The nanobody covered a surface made of a helical stretch, neighbouring strands and a short loop, on a bacterial Arm DNA-binding domain-containing protein. All structures and outcomes here came from computer prediction, and none was checked by experiment.

Target sequence: MRSTFKVLFYLKRNKKKTQSAVPVMGRITVNGTISQFSAKLTGPERLWEVRGGRAKGRSLEADRINRHLDDIRSQLDRHYRDIRDRES

Starting nanobody sequence: EVQLVESGGGLVQAGGSLRLSCAASGFTVSSYIMYWYRQAPGKEREWVAAINTGGSTNYADSVKGRFTISRDNSKNTVYLQMNSLKPEDTAVYYCNVLILNSRGILKDYWGQGTQVTVSS

In silico complex, binder last:
């Protein structure tokens, strides 16, 4: 139960659908603790796949967004596992 | 203790170049994604560049092709090479890192910033 680690990404919703640069946010859950953070990138709302928490399609823009998100996820996952391993 | 110290800012004419440095302590820069941000007067802080743990880089559209982020792991330092500077690049430049601590709390750390002023 309490060995949980989850990261998901979402767009910071805005009221204008004409904007092509919407901030991407992350939510991290570590053993019941939830915090939000900026993924420190933007992307067009039309490219966003809500269910998967990533950009859709095979464009260069989508690929760059997803590569950045994957890098963040991998970094946080590695650091979480290092912390857990040190404590066991 | 995590610390980030930016340096290398100054006054430069449009078309000129500057190299910013971010000396880090309390963590190893190659183990984290490192960021540069900037904040112009009266504006929100905006992302400029990132270098990930594997060394891949990413840039805001407004600086792509002109700015280069890099790091020197032996000096635990991140750099921002700024070429073809424009008055619109005038801002305080900050480096930033996001660190997960042992209690599972994710924190943003910022340096004090270094002023870059580009005159025409």
């Amino acid at each position: 139960m309490r060995s949980t680690f989850k990261v998901l990404f979402y767009l910071k919703r805005n009221k204008k659908k004409t904007q092509s640069a919407v901030p991407v946010m992350g939510r991290i859950t570590v053993n019941g603790t939830i915090s939000q953070f900026s993924a420190k990138l933007t992307g067009p709302e039309r490219l966003w796949e809500v269910r998967g928490g990533r950009a859709k399609g095979r464009s260069l823009e989508a690929d760059r967004i997803n590569r950045h998100l994957d890098d963040i996820r991998s970094q946080l996952d590695r650091h979480y596992r290092d912390i857990r391993d040190r404590e066991s | 203790e995590v610390q980030l110290v930016e340096s290398g800012g100054g006054l430069v004419q449009a078309g000129g170049s500057l190299r910013l440095s971010c000396a880090a302590s309390g963590f190893t820069v190659s183990s984290y994604i490192m960021y540069w941000y900037r904040q112009a007067p009266g504006k929100e802080r905006e992302w400029v560049a990132a270098i990930n743990t594997g060394g891949s880089t990413n840039y805001a559209d407004s600086v792509k092709g002109r700015f280069t982020i890099s790091r020197d792991n032996s000096k635990n330092t991140v750099y921002l090479q700024m070429n073809s500077l424009k008055p619109e690049d005038t801002a305080v430049y900050y480096c930033n890192v996001l660190i997960l601590n042992s209690r599972g709390i994710l924190k943003d750390y910022w340096g004090q910033g270094t002023q870059v002023t580009v005159s025409s």

Residues are numbered sequentially along each chain, without an antibody numbering scheme. At the start, the binder's CDR1 and CDR2 lay along the target's helical face around Asp71, Gln75 and His79, while CDR3 reached target Ile28, Phe37, Lys40 and Ile83. Each trial altered the parent sequence, meaning the best design up to that point, and was compared with it.

The first trial made Asn58Asp in CDR2, where the asparagine only grazed target Arg64 and His68. The substitution greatly strengthened predicted binding. Asp58 formed a salt bridge with target Arg64, and the backbone of binder Tyr59 gained a hydrogen bond to the same arginine. Since size hardly changed, the negative charge was the likely cause. Asp58 entered the parent sequence.

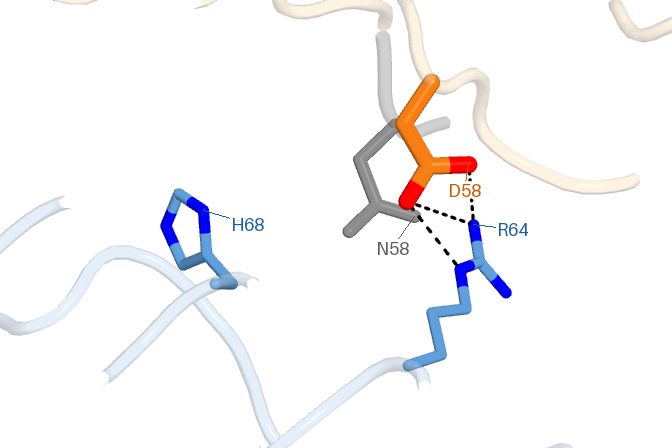
Asn58Asp beside target Arg64 and His68, with the old side chain gray, the new one orange and target residues blue. Here and below, any dashes link polar atoms that lie close in one sampled model; only those that persist from model to model count as bonds in the text.

Trial 2 combined Asp58Asn with Leu98Phe and Asp108Ile in CDR3. The aspartates had paired with target Arg64 and Lys40 respectively, and Leu98 had rested on target Phe37. My read of the prediction was a large loss in affinity. No reliable bound arrangement emerged. Removing two salt bridges was a plausible cause, though the phenylalanine could also have contributed.

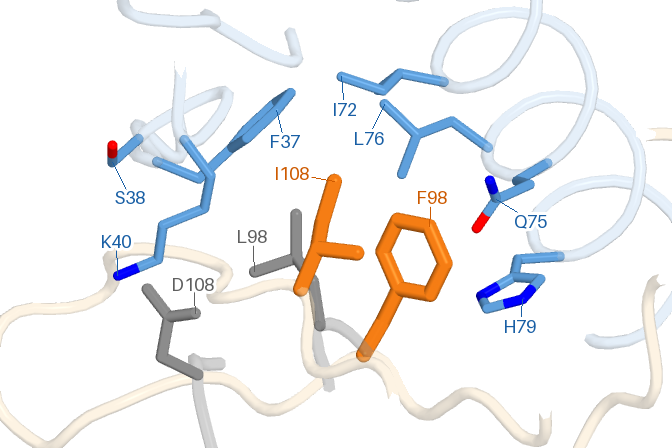
Leu98Phe and Asp108Ile near target Phe37, Lys40 and Gln75.

Trial 3 joined Asp58Asn to Leu106Ile and Lys107Pro in CDR3. Asp58 had bridged to target Arg64, Leu106 had nestled against target Ile28, Phe37 and Leu76, and Lys107 had no stable partner. With these applied, predicted binding went down sharply. Ile106 kept the leucine's partners and Pro107 found none, but the bridge disappeared and binder Tyr35 lost its hydrogen bond to target His68. The missing charge was the leading suspect, although proline may also have strained the loop.

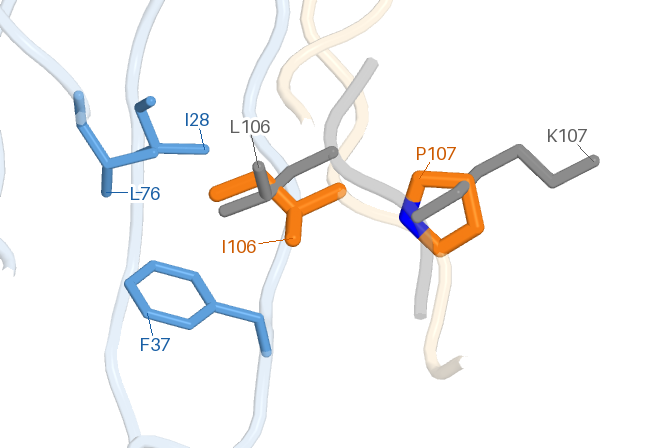
Leu106Ile and Lys107Pro with target Ile28, Phe37 and Leu76.

Trial 4 tested Asn52Tyr in CDR2, replacing a side chain hydrogen-bonded to target Asp71. Judged against the parent sequence, it conferred diminished binding in the model. The ring lay against target His68 and Asp71, and binder Thr53 took over the bonding to Asp71, but binder Tyr59 lost its backbone bond to target Arg64. The extra bulk may have displaced CDR2.

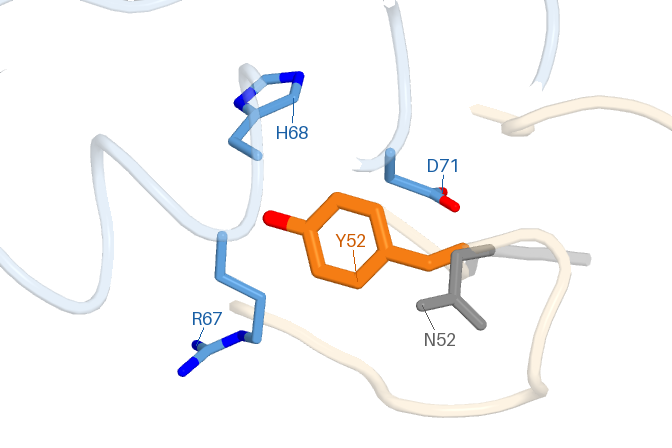
Asn52Tyr among target Arg67, His68 and Asp71.

Trial 5 made Tyr35Leu, Asp58Thr and Ile105Arg, one in each CDR. Tyr35 had touched target Lys40 and hydrogen-bonded to His68, Asp58 had paired with target Arg64, and Ile105 had brushed target Thr33 and Ser35. The set greatly weakened predicted binding. The model could not place the binder with confidence, perhaps because two polar anchors went at once.

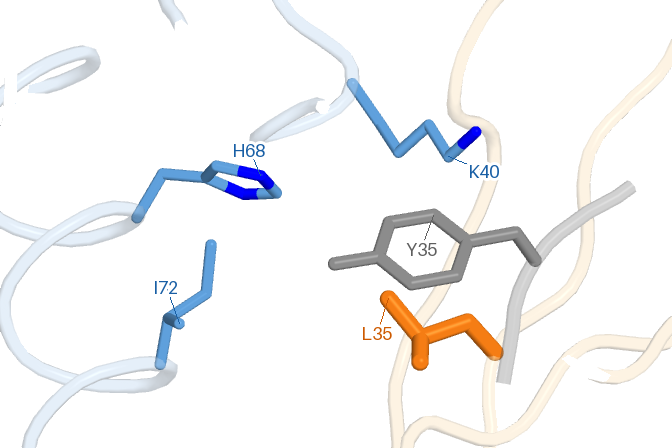
Tyr35Leu near target Lys40, His68 and Ile72.

Trial 6 made Asp58Leu alone, at the residue bridging to target Arg64. I read the modelled result as a probable loss in affinity. Leucine lay against target Arg64 and His68 but could not form a salt bridge, and the backbone bond from binder Tyr59 vanished too. As with asparagine, a neutral side chain seemed a poor replacement for the charge. The parent sequence still carried only Asn58Asp.

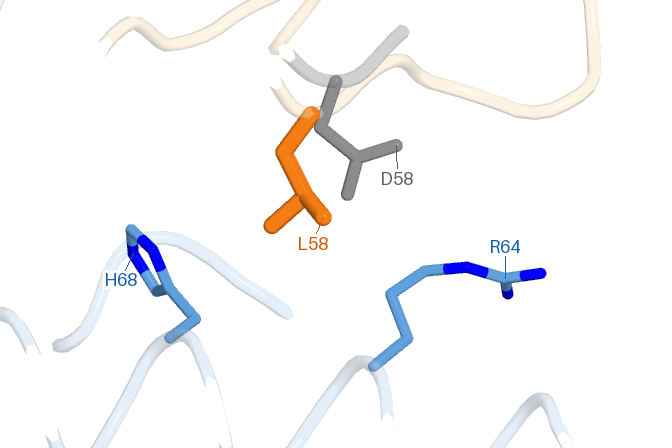
Asp58Leu beside target Arg64 and His68.

Trial 7 brought together Ser56Arg and Tyr59Arg in CDR2 with Leu106Val. Ser56 had no lasting contact, Tyr59 bound target Arg64 through its backbone, and Leu106 touched target Ile28, Phe37 and Leu76. Once these were applied, predicted binding went up. Arg56 bridged to target Asp71 despite lying near the like-charged Arg67, Arg59 kept the backbone bond, and binder Asp61 gained a bridge to target Arg64. Val106 gave up target Leu76 but made a backbone hydrogen bond to Ser35. The added polar links probably helped, though no single substitution could be credited. All three were carried forward.

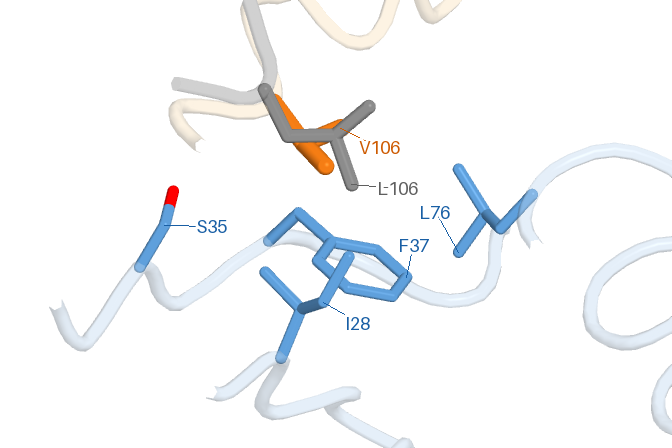
Leu106Val with target Ile28, Ser35, Phe37 and Leu76.

Trial 8 comprised Arg59Gln, Ser102Ile and Asp108Tyr. Arg59 had its backbone bond to target Arg64, Ser102 skimmed target Ile83 and Glu87, and Asp108 paired with target Lys40. Against the parent sequence, the trio conferred weaker predicted binding. Tyr108 spread over target Phe37, Ser38 and Lys40 and bonded to the Ser38 backbone, while Ile102 stayed peripheral and Gln59 lost contact. The salt bridges from binder positions 58 and 108 both disappeared, which likely outweighed the new packing.

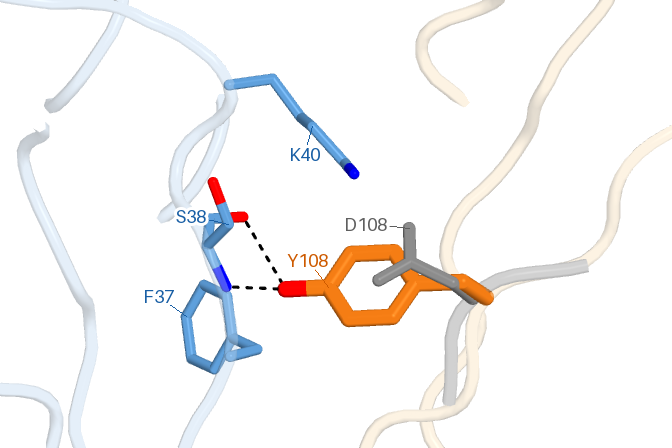
Asp108Tyr beside target Phe37, Ser38 and Lys40.

Trial 9 introduced Ile33Met in CDR1 with Arg59Tyr and Val106Thr. Ile33 had leaned on target Asp71 and Ile72, Arg59 had bonded to target Arg64, and Val106 had touched target Ile28, Phe37 and Ser35. Predicted binding was left about as it was. Met33 additionally reached target His68, and Thr106 traded target Ile28 for another hydrogen bond to Ser35. Tyr59 made no stable contact, and the bridge from binder Asp61 went. Gains and losses may have cancelled, and the parent sequence was retained.

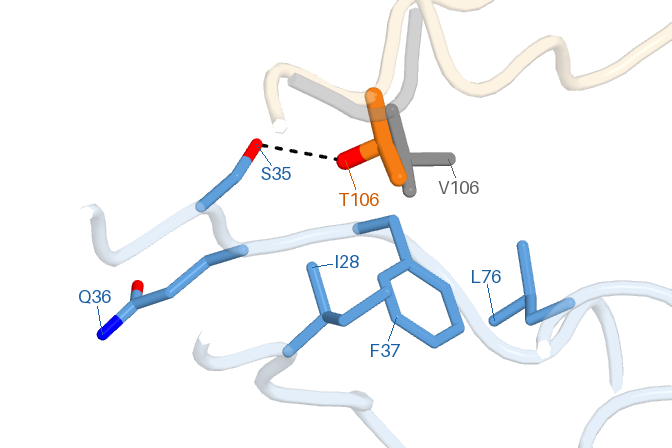
Val106Thr near target Ile28, Ser35 and Phe37.

Trial 10 made Thr53Ala, Leu100Phe and Val106Ala. Thr53 was just within reach of target Arg78, Leu100 sat against target Ile28, Tyr80 and Ile83, and Val106 against target Ile28 and Phe37. My reading was a large predicted drop in affinity. Phe100 touched target Ile28 and Leu76 but left Tyr80 and Ile83, Ala106 lost target Ile28, and position 53 stayed marginal. A poorer fit to this hydrophobic patch was the likely explanation.

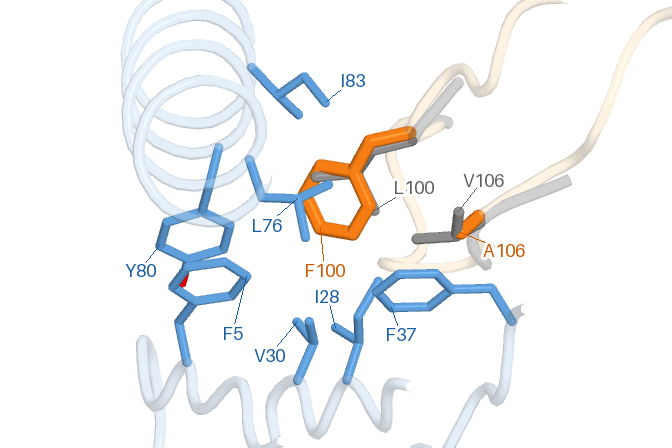
Leu100Phe and Val106Ala among target Ile28, Phe37, Leu76, Tyr80 and Ile83.

Trial 11 changed CDR3 with Asn96His, Ser102Gly and Asp108Lys. Asn96 and Asp108 had both engaged target Lys40, by hydrogen bond and salt bridge respectively, while Ser102 lay lightly by target Ile83 and Glu87. With these in place, computed binding fell steeply. The prediction yielded no trustworthy complex. Setting a lysine opposite target Lys40 could have turned attraction into repulsion, although that change was not tested alone.

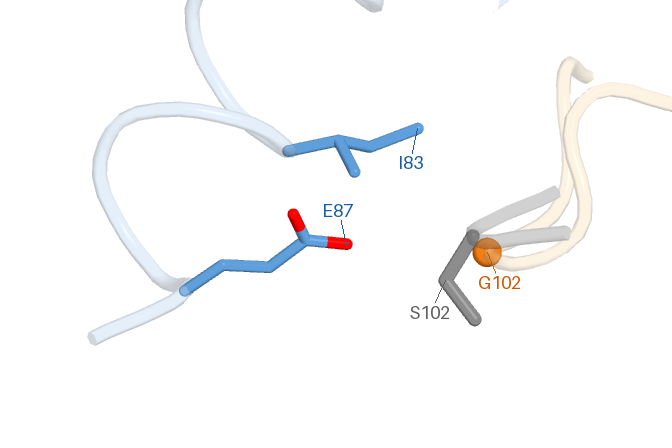
Ser102Gly near target Ile83 and Glu87.

Trial 12 tested Ile33Val, Thr53Val and Gly104Ala. Ile33 had contacted target Asp71, Ile72 and Gln75, whereas Thr53 only skirted target Arg78 and Gly104 the strands around target Val30. Relative to the parent sequence, predicted binding was diminished. Val53 and Ala104 settled against target Arg78 and Val30 respectively, but the shorter Val33 lost target Ile72. Binder Tyr35 also lost its bond to target His68, and binder Asp58 its salt bridge, suggesting that the helix-facing side had shifted.

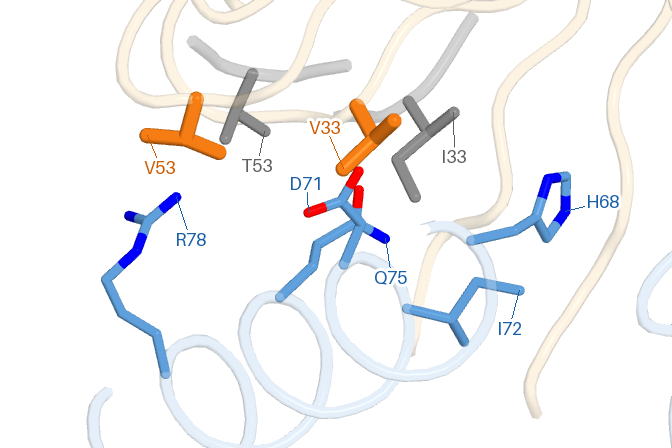
Ile33Val and Thr53Val with target Asp71, Ile72, Gln75 and Arg78.

Trial 13 made Gly104Val alone, where the glycine had only faint contact with target Ile28, Val30, Thr33 and Ser35. The substitution left predicted binding essentially unchanged. Valine reached target Phe5, Val30 and Tyr80, but binder Leu98 and Leu100 lost target Phe37 and Ile28 respectively. One hydrophobic contact seemed to have been traded for another, and the valine was not kept.

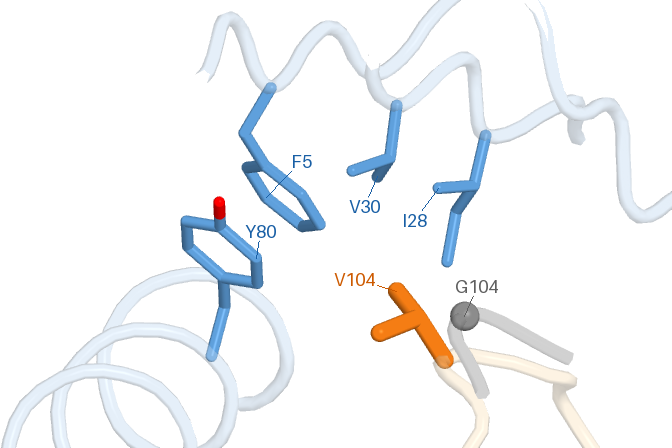
Gly104Val among target Phe5, Ile28, Val30 and Tyr80.

Trial 14 combined Ser31Glu in CDR1 with Leu98Asn and Gly104His. Ser31 had a backbone bond to target His79, Leu98 touched target Phe37 and Lys40 and had a backbone bond to Gln75, and Gly104 hovered near target Val30. I read the prediction as a probable gain in affinity. Glu31 kept the backbone bond, Asn98 hydrogen-bonded to the backbone of target Ser38, and His104 lay against target Val30 and Tyr80. Either new CDR3 interaction may have helped, but their shares could not be separated. All three joined the parent sequence.

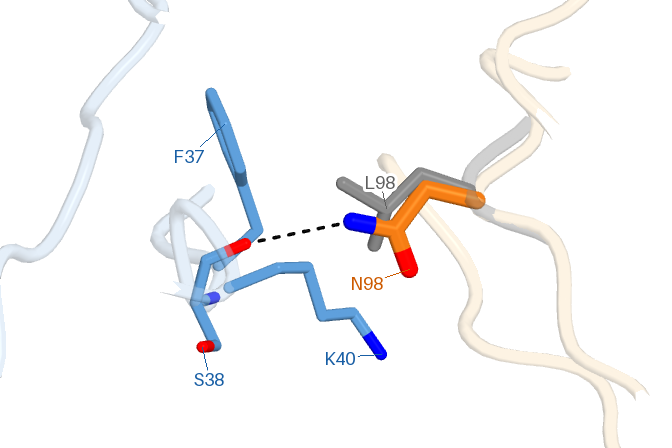
Leu98Asn beside target Phe37, Ser38 and Lys40.

Trial 15 made Tyr32Asn, Asn98Val and His104Asn. Tyr32 had covered target Gln75 and His79, Asn98 had bonded to target Ser38, and His104 had met target Val30 and Tyr80. When these were applied, modelled binding went down. Asn32 hydrogen-bonded to target His79, Val98 exchanged target Ser38 for a backbone bond to Gln75, and Asn104 touched target Val30 and Thr33 but not Tyr80. Losing two rings and the Ser38 bond plausibly cost more than the replacements returned.

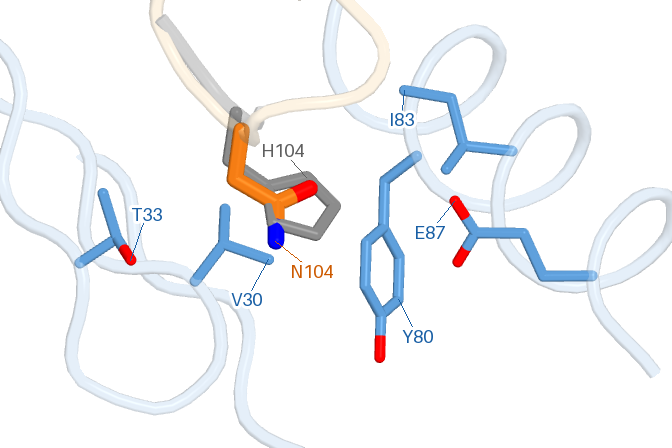
His104Asn near target Val30, Thr33 and Tyr80.

Trial 16 tested Asn101Pro in CDR3, at a residue in only slight contact with target Ile83. Compared with the parent sequence, it conferred poorer predicted binding. Proline made the same slight contact, so the contacts did not explain the result. Its restricted backbone may have suited the loop less well.

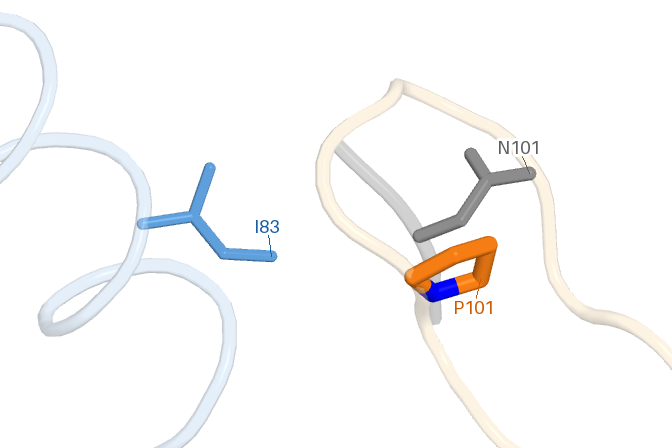
Asn101Pro next to target Ile83.

Trial 17 made Asn98Trp, replacing the side chain bonded to the backbone of target Ser38. The substitution weakened predicted binding. Tryptophan turned to target Ile72, Gln75 and Leu76, and the Ser38 bond was gone. Binder Asn96 lost its bond to target Lys40, and the backbone bond to target Ser35 passed from binder Val106 to His104. The large ring probably rearranged CDR3 at the expense of its polar contacts.

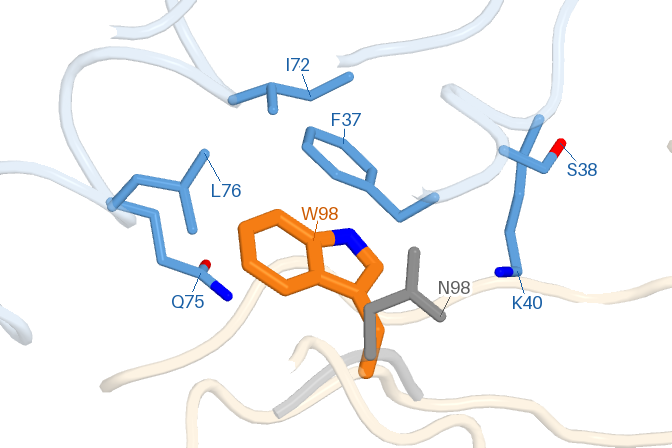
Asn98Trp among target Ser38, Ile72, Gln75 and Leu76.

Trial 18 made Asn96Arg, where the asparagine had hydrogen-bonded to target Lys40. My read of the model was a probable loss in affinity. Arginine lay against that lysine without the hydrogen bond, and binder Arg59 and Val106 lost their backbone bonds to target Arg64 and Ser35, although other bonds appeared. A long, positive side chain likely fitted poorly beside another positive charge.

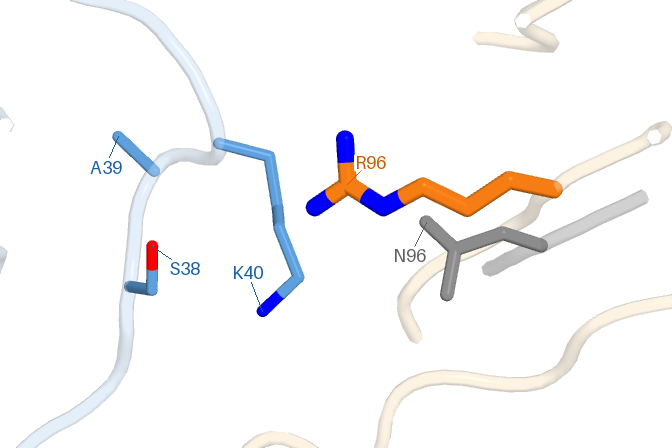
Asn96Arg beside target Ser38, Ala39 and Lys40.

The best design overall came from trial 14 and carried Ser31Glu, Ser56Arg, Asn58Asp, Tyr59Arg, Leu98Asn, Gly104His and Leu106Val. It was predicted to bind far better than the starting nanobody, with a confidently modelled interface.

Final nanobody sequence: EVQLVESGGGLVQAGGSLRLSCAASGFTVSEYIMYWYRQAPGKEREWVAAINTGGRTDRADSVKGRFTISRDNSKNTVYLQMNSLKPEDTAVYYCNVNILNSRHIVKDYWGQGTQVTVSS

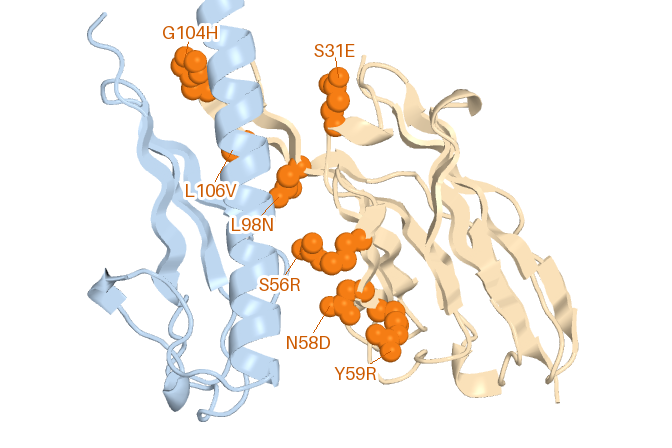
The whole final complex, with the target pale blue, the binder pale orange and side chains that differ from the start as orange spheres.

The predictions favored a binder that answered this target's charges. The clearest case was an aspartate at binder position 58 facing target Arg64, supported by binder Asp61. Target Lys40 was best met by binder Asp108 and Asn96, and target Asp71 by binder Asn52 and Arg56. Along the helix, the favored designs kept aromatic residues at binder positions 32 and 35, with isoleucine at 33, where methionine appeared tolerable.

In CDR3, the predictions favored Leu100 and Val106 over the hydrophobic patch around target Ile28, Phe37, Tyr80 and Ile83. They also favored a small polar residue at binder position 98 reaching the target's Ser38 backbone, and a histidine at 104 against target Val30 and Tyr80, though several of these choices succeeded only in combination. They argued against neutralizing binder Asp58, placing positive charge beside target Lys40, putting large rings at binder positions 52 or 98, and introducing proline at 101. Added packing generally did not repay the loss of a well-placed salt bridge or hydrogen bond.